# Substitutions in a minibinder against DNA polymerase III subunit chi

The site considered here, on the chi subunit of DNA polymerase III from Gammaproteobacteria, poses a mixed chemical problem. A phenylalanine and two tryptophans lie among several arginines and a stretch of loop, so a binder must cover aromatic rings while accommodating charges and backbone polar groups. The starting design is a helical minibinder of 94 residues. Every structure, and every gain or loss described, is a computational estimate rather than a measurement.

Target sequence: MPPRATEPAAAVATRIEFYVLATAGEAACLATACRLVDKARSQGLSVWIRTTSAAQSAAIDRELWTWRRGSFIAHRIHAPGRRPWPVLIGTGAPPESHRALLLNLADDVPDGFEACSRLIEIVDAREDILAASRARYKVYRDRGFAPSTVRL

Starting binder sequence: GLSDEDIERIARVARELAAEDPDFARQQEAMMERARRIFRRAGFSDEEVAEGVRSALAMALWQNRDLIRRYGGLEEIPEPTNEDRLRIARRVLQ

A model of the two together, with the target as the first chain:
């Protein structure tokens, strides 16, 4: 056995959760995303909301602005040179400051998820969305992760 | 986006409404105070804290858009964009 003189602490494997909605529709996905972001912020966690396109980024940005009367979710669409806020929306990998929670709204495996503490997938009941989510679930399993499912 | 004149009209109505409606005023102040706390605890500069406060006020104005329109008789003005609401918030805080 090789000596164990100085090993770095073992990285904790990313906790992956699929939040599966009973209803079909982007609106339910966006509302659920806002609720989960708000909960994460109440715990002091920075959040990266991963989207597939500028249009999707605009949609979640709009929903976060108006999600609940009296709430304030400090968020921003991420851009080069723009100072990060506690919640960032972007299409790429999260910056180092925002690896506590990756919330995936896109349809592919998010770049850099292994560096994050948590990955949450939000999946509504549209057939194409479900099919894409099953493909990602298999990818996570094949890479040695054990995703769990939360049915809402 | 809205004209500067429409921004000024909406900001004036928002200020008048805050003087008259305690629930409206409390929501704005609560959201702005939450923004101050969040950004100050994160070590942001005074300028960044002010930006966060403007964002919080803009969100509160958006959440009360129907009330503001009815109170001020502003139904003919097109719906403000999020950027317009930031312009309004800046004017309200002046």
């Amino acid at each position: 056995m090789p000596p164990r003189a100085t090993e770095p602490a073992a990285a904790v494997a990313t906790r992956i959760e699929f939040y599966v909605l009973a209803t079909a529709g982007e609106a339910a996905c966006l509302a659920t995303a806002c609720r989960l972001v708000d909960k994460a912020r109440s715990q002091g966690l920075s959040v990266w909301i991963r989207t597939t396109s500028a249009a999707q980024s605009a949609a979640i940005d709009r929903e976060l602005w108006t999600w609940r009367r009296g709430s304030f979710i400090a968020h921003r669409i991420h851009a080069p040179g723009r100072r990060p806020w506690p919640v960032l929306i972007g299409t790429g990998a999260p910056p180092e400051s925002h690896r506590a929670l990756l919330l995936n709204l896109a349809d592919d495996v998010p770049d850099g998820f292994e560096a994050c503490s948590r990955l949450i997938e939000i999946v509504d009941a549209r057939e194409d969305i479900l099919a894409a989510s099953r493909a990602r679930y298999k990818v996570y399993r094949d890479r040695g992760f054990a995703p769990s499912t939360v049915r809402l | 986006g809205l004209s500067d004149e429409d921004i000024e009209r909406i900001a004036r109505v928002a200020r008048e409404l805050a003087a008259e409606d305690p629930d409206f005023a409390r929501q704005q102040e609560a959201m702005m105070e939450r923004a101050r706390r969040i950004f100050r605890r994160a070590g942001f500069s005074d300028e960044e804290v002010a930006e966060g406060v403007r964002s919080a006020l803009a969100m509160a104005l958006w959440q009360n858009r129907d009330l503001i329109r009815r109170y001020g008789g502003l139904e003919e003005i097109p719906e403000p964009t999020n950027e317009d609401r930031l312009r309004i918030a800046r004017r309200v805080l002046q």

Each mutant is compared with the template, the best design up to that point. All substitutions are in the binder.

## 1. N82D

Mutant N82D is predicted to lower affinity. In the template, Asn82 of helix 4 rests against the target's Trp65. Aspartate gives up that contact and places a negative charge near the target's Asp61, which suggests repulsion. The binder's Leu86 also leaves Trp65, and new hydrogen bonds from its Arg34 and Gln63 to the target backbone evidently do not compensate.

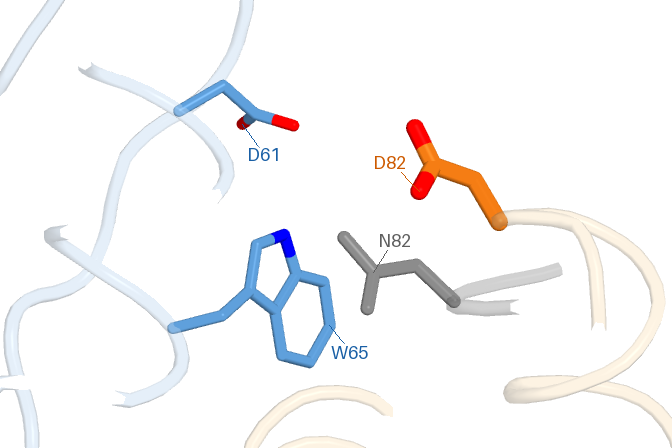
N82D beside target Asp61 and Trp65, with the old side chain in gray, the new one in orange and target residues in blue. Each close-up shows one of several predicted models, with close polar atoms joined by dashes; only those that persist from model to model count as bonds in the text.

## 2. A35V

Compared with the template, A35V produces much looser predicted binding. Ala35, in helix 2, touches the ring of the target's Phe72. The valine mutant cannot be placed reliably on the target, so its contacts are unknown. A β-branched side chain may be too bulky here, and it also suits a helix less well.

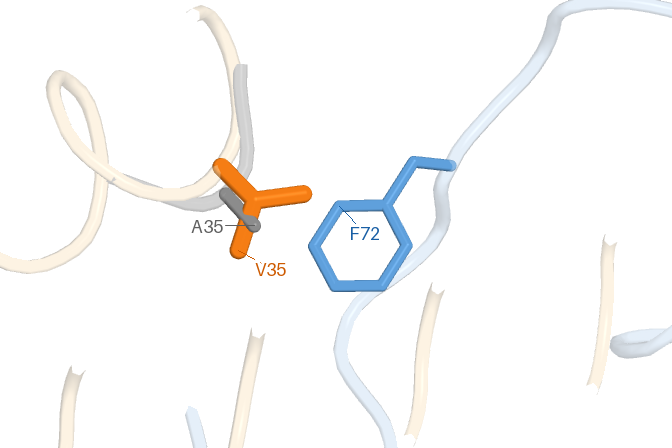
A35V laid onto the template's pose, beside target Phe72.

## 3. E48F

With E48F in place, the binder is expected to fall far short of the template. Glu48, in helix 3, lies against the target's Arg83, and the mutant has no dependable binding geometry. Phenylalanine can stack with arginine in principle, but this basic patch probably favors a negative charge.

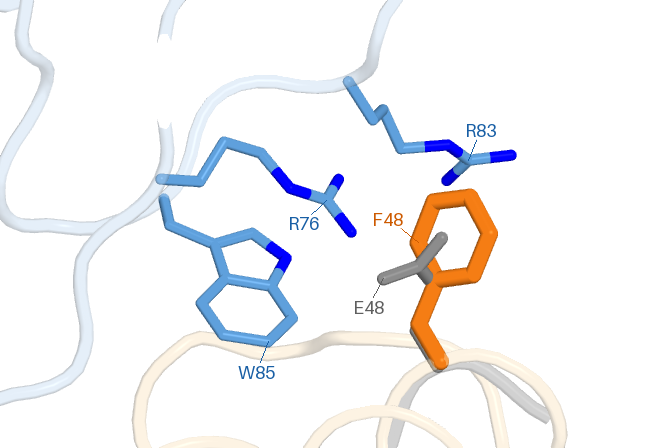
E48F with target Arg76, Arg83 and Trp85.

## 4. E51M

Mutant E51M is computed to reduce affinity sharply. Glu51 does two jobs from helix 3, forming a salt bridge with the target's Arg76 and leaning on its Trp85. Methionine could supply the nonpolar contact but not the charge. Loss of the salt bridge is a plausible cause, although the mutant's placement is too uncertain to confirm it.

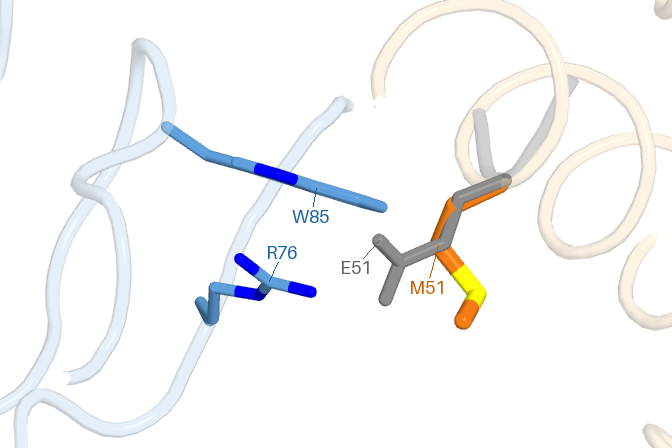
E51M superimposed on the template's pose, with target Arg76 and Trp85.

## 5. I38M

I38M gives far weaker modelled binding than the template. Ile38, in helix 2, is another residue enclosing the target's Phe72. Methionine is also hydrophobic, yet no well-defined complex emerges. The compact, branched shape of isoleucine may be something a longer, flexible chain cannot reproduce.

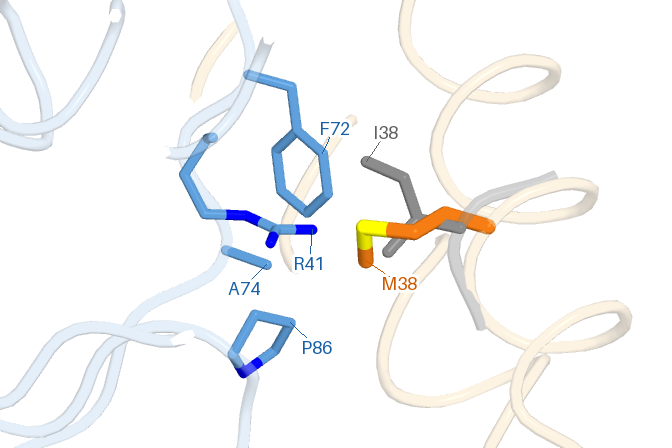
I38M among target Arg41, Phe72, Ala74 and Pro86.

## 6. F39M

Carrying F39M, the binder is predicted to underperform the template by a wide margin. Phe39 reaches from helix 2 to the target's Ala74 and Trp85. The mutant's position on the target is unresolved, but a thin methionine chain presumably fills this space less well than a broad, rigid ring.

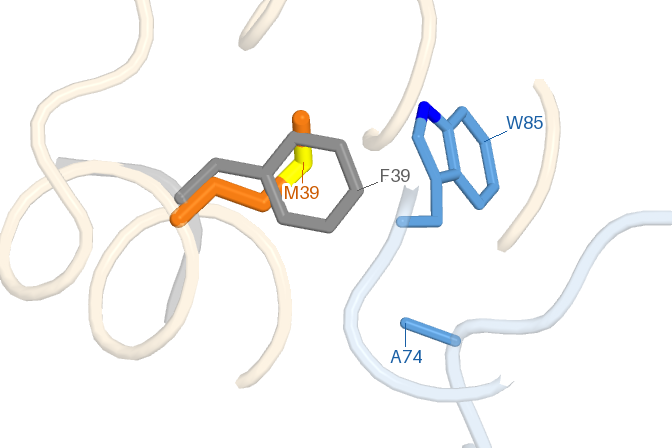
F39M overlaid on the template's pose, near target Ala74 and Trp85.

## 7. N82R

Mutant N82R is predicted to be strongly affinity-lowering. Arginine replaces the asparagine that touches the target's Trp65 and might in principle pair with its Asp61, but no trustworthy arrangement is found. Since both charges fare poorly, repulsion from Asp61 cannot be the whole account of this position. Size may also matter.

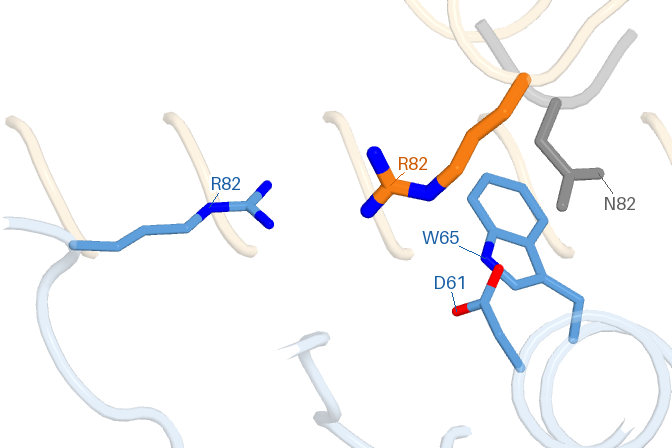
N82R laid onto the template's pose, with target Asp61, Trp65 and Arg82.

## 8. R34Y

Relative to the template, R34Y loosens computed binding. Arg34, in helix 2, only grazes the target's Phe72, whereas tyrosine settles against the ring, and the binder's Ser55 gains contact with it too. These additions do not explain the decline, but they show that more contact need not make a better design.

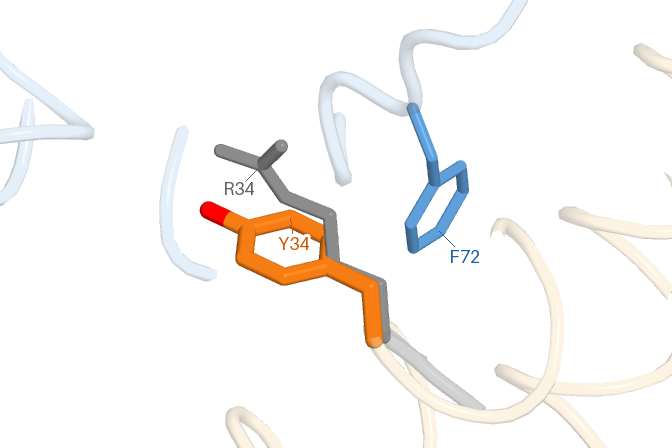
R34Y next to target Phe72.

## 9. N64F

With N64F, the binder is expected to perform far worse than the template. Asn64, in helix 3, forms a hydrogen bond with the target's Arg69. Phenylalanine cannot replace that bond, so the exchange probably leaves the arginine short of a polar partner. The mutant has no credible docked structure.

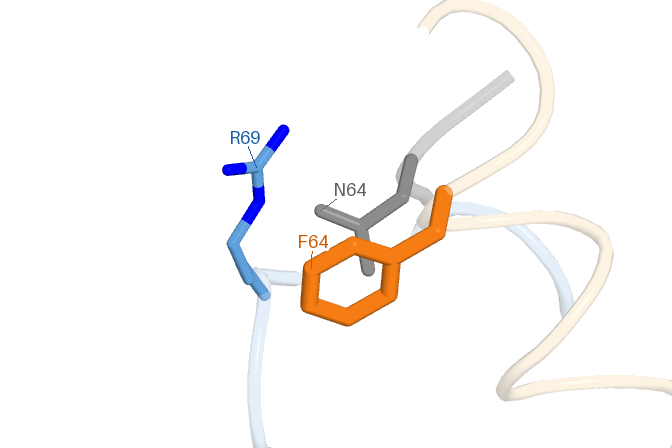
N64F next to target Arg69.

## 10. A56I

Mutant A56I shows a large drop in predicted affinity. Ala56 meets the target's Phe72 from helix 3, and with isoleucine the binding mode becomes uncertain. As at binder position 35, alanine may be what leaves room for the ring between the helices.

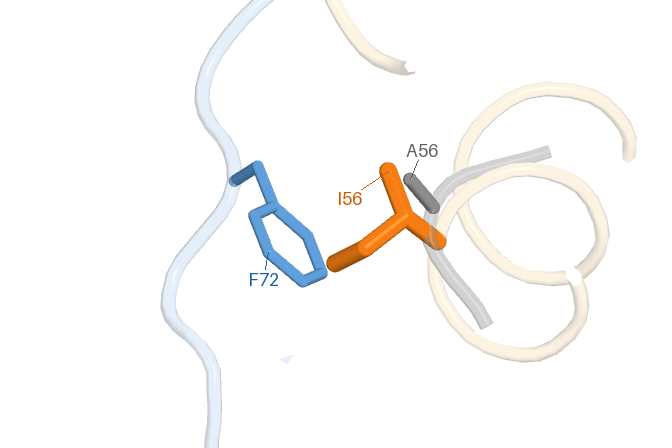
A56I superimposed on the template's pose, beside target Phe72.

## 11. A35W

A35W makes modelled binding much looser than the template's. Tryptophan puts the largest side chain where a single methyl group meets the target's Phe72. No reliable complex results, and crowding, as inferred for valine, seems to outweigh any prospect of aromatic stacking.

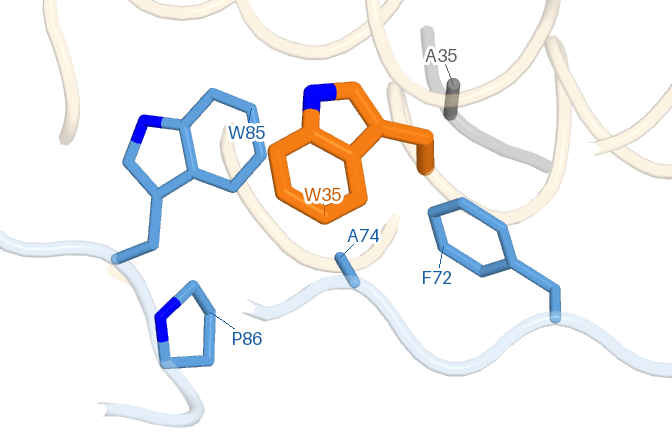
A35W among target Phe72, Ala74, Trp85 and Pro86.

## 12. N82Y

With N82Y in place, the binder is computed to trail the template badly. Tyrosine offers a ring to the target's Trp65 in place of the asparagine contact, but the mutant finds no convincing orientation. Taken with aspartate and arginine, this suggests that the position needs a side chain both small and neutral.

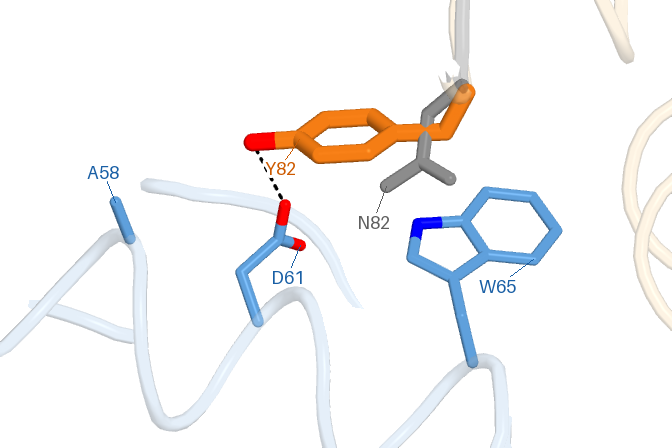
N82Y near target Ala58, Asp61 and Trp65.

## 13. R85K

Mutant R85K is predicted to enhance affinity greatly. The binder's Arg85, in helix 4, has no persistent target contact, whereas lysine lies against the target's Trp65. The binder's Trp62 now reaches the same ring, and its Gln63 gains a hydrogen bond to the Trp65 backbone.

Lysine keeps the positive charge but lacks the broad guanidinium group, which may let it fit along the indole. The backbone bond also appears with N82D, so fuller enclosure of Trp65 is the likelier explanation. The R85K mutant becomes the template.

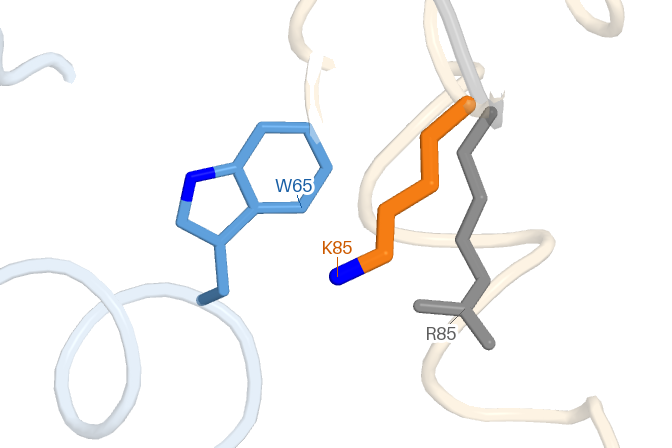
R85K beside target Trp65.

## 14. D84E

Compared with the R85K template, D84E produces weaker predicted binding. Neither aspartate nor glutamate at this position in helix 4 holds a lasting contact with the target, so the interface offers no explanation. Asp84 is retained.

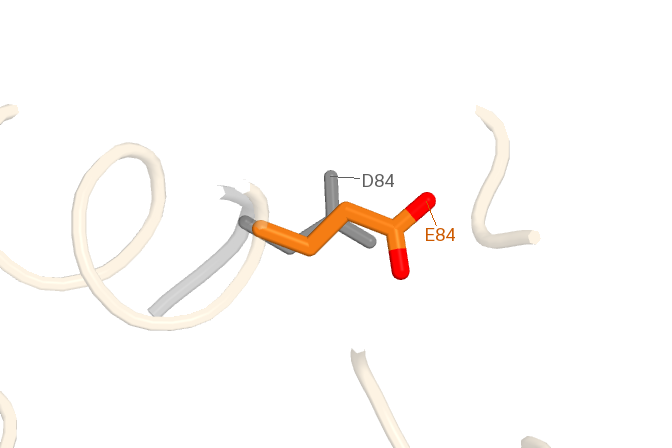
D84E, with no target residue close enough to be drawn.

## 15. A35N

With A35N added, the binder is expected to fall far below the template. Asparagine brings a polar amide to the spot where alanine touches the target's Phe72, and the complex is again poorly defined. Valine, tryptophan and asparagine differ in chemistry but are all larger than alanine, which points to limited space as the common cause.

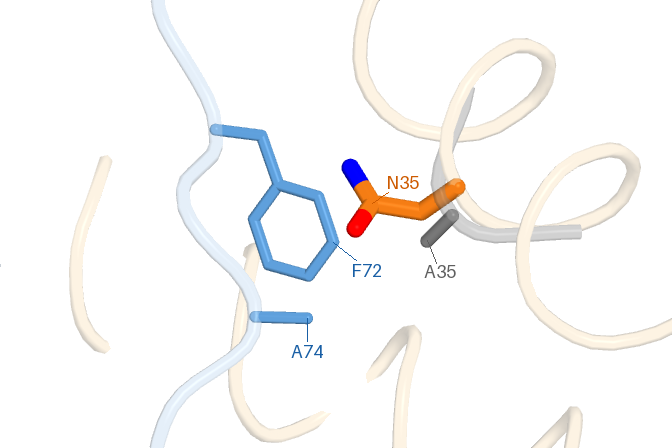
A35N overlaid on the template's pose, with target Phe72 and Ala74.

## 16. Q27D

Mutant Q27D is computed to lower affinity. Gln27, in helix 2, forms a hydrogen bond with the target's Arg69 and touches its Gly70. Aspartate loses both interactions and only brushes Arg69. Its charge is complementary, but the shorter side chain apparently lacks the reach to use it.

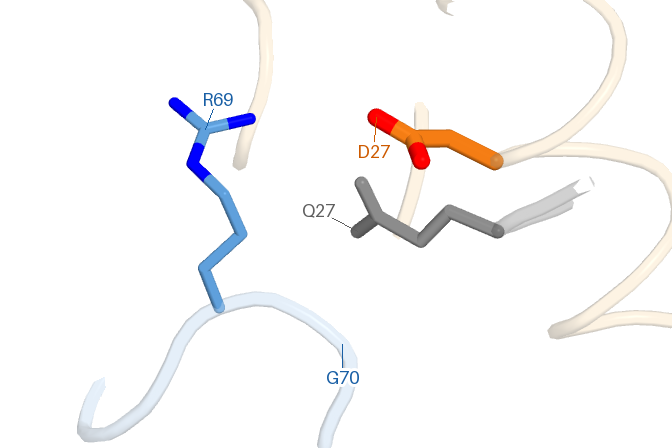
Q27D near target Arg69 and Gly70.

## 17. G73D

G73D yields tighter predicted binding than the template. Binder position 73 lies in a loop, and neither glycine nor aspartate keeps contact with the target, so contacts do not account for the gain. A stiffer loop or a more negative binder facing an arginine-rich site might contribute, but both are conjecture. The substitution is carried forward.

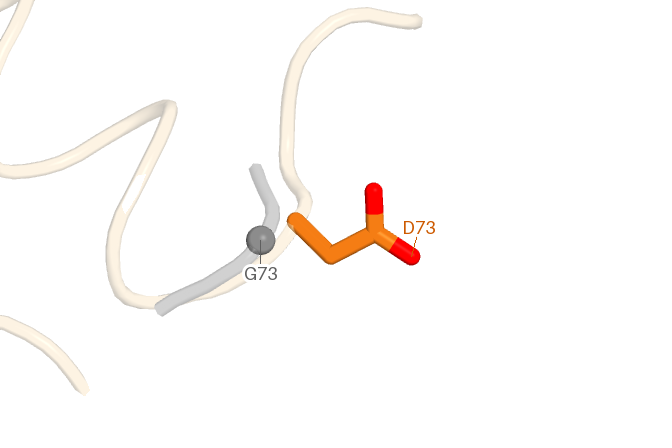
G73D, with no target residue near enough to be shown.

## The final design

The best design is R85K/G73D, which is predicted to bind far better than the starting design and has a confidently modelled interface.

Final binder sequence: GLSDEDIERIARVARELAAEDPDFARQQEAMMERARRIFRRAGFSDEEVAEGVRSALAMALWQNRDLIRRYGDLEEIPEPTNEDKLRIARRVLQ

In this model, the binder's Asn82 forms a hydrogen bond with the target's Asp61, and its Glu48 forms a salt bridge with target Arg83. Binder Gln27 still touches target Arg69 and Gly70, though without its earlier hydrogen bond.

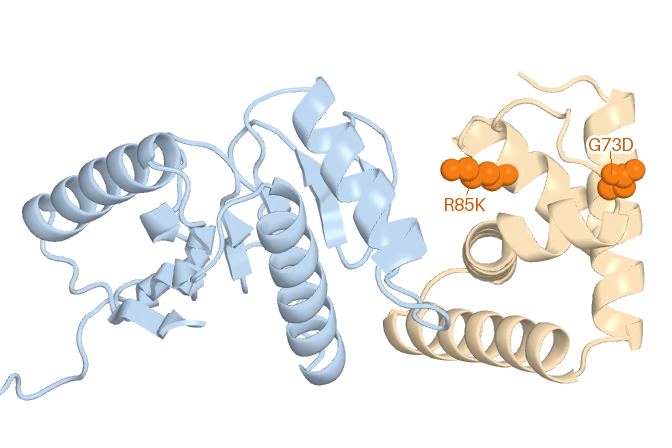
The final complex, with the target in pale blue, the binder in pale orange and the side chains of R85K/G73D as orange spheres.

## What the target asks of a binder

The predictions favor close-fitting cover for three target rings. Phe72 is enclosed by the binder's Met31, Ala35, Ile38, Ala56 and Met59, with alanine preferred at 35 and 56 and branched isoleucine at 38. Target Trp85 is met by binder Phe39, Phe44, Glu51 and Ser55, with an aromatic ring preferred at 39. Target Trp65 is surrounded by binder Ala58, Met59, Trp62, Asn82 and Lys85, where a small neutral amide suits 82 and lysine suits 85 better than arginine.

Around these rings, the models favor polar partners. Binder Glu48 and Glu51 pair with target Arg83 and Arg76, the amides of binder Gln27 and Asn64 meet target Arg69, and binder Gln63 bonds to the target backbone. Away from the interface, aspartate is favored at binder positions 73 and 84, for reasons that remain unclear.

The predictions argue against enlarging the alanines beside target Phe72, adding tyrosine at binder position 34, replacing Ile38 or Phe39 with methionine, or shortening Gln27 to aspartate. They also disfavor charge or bulk at binder position 82, and hydrophobic replacements for the polar partners of the target's arginines.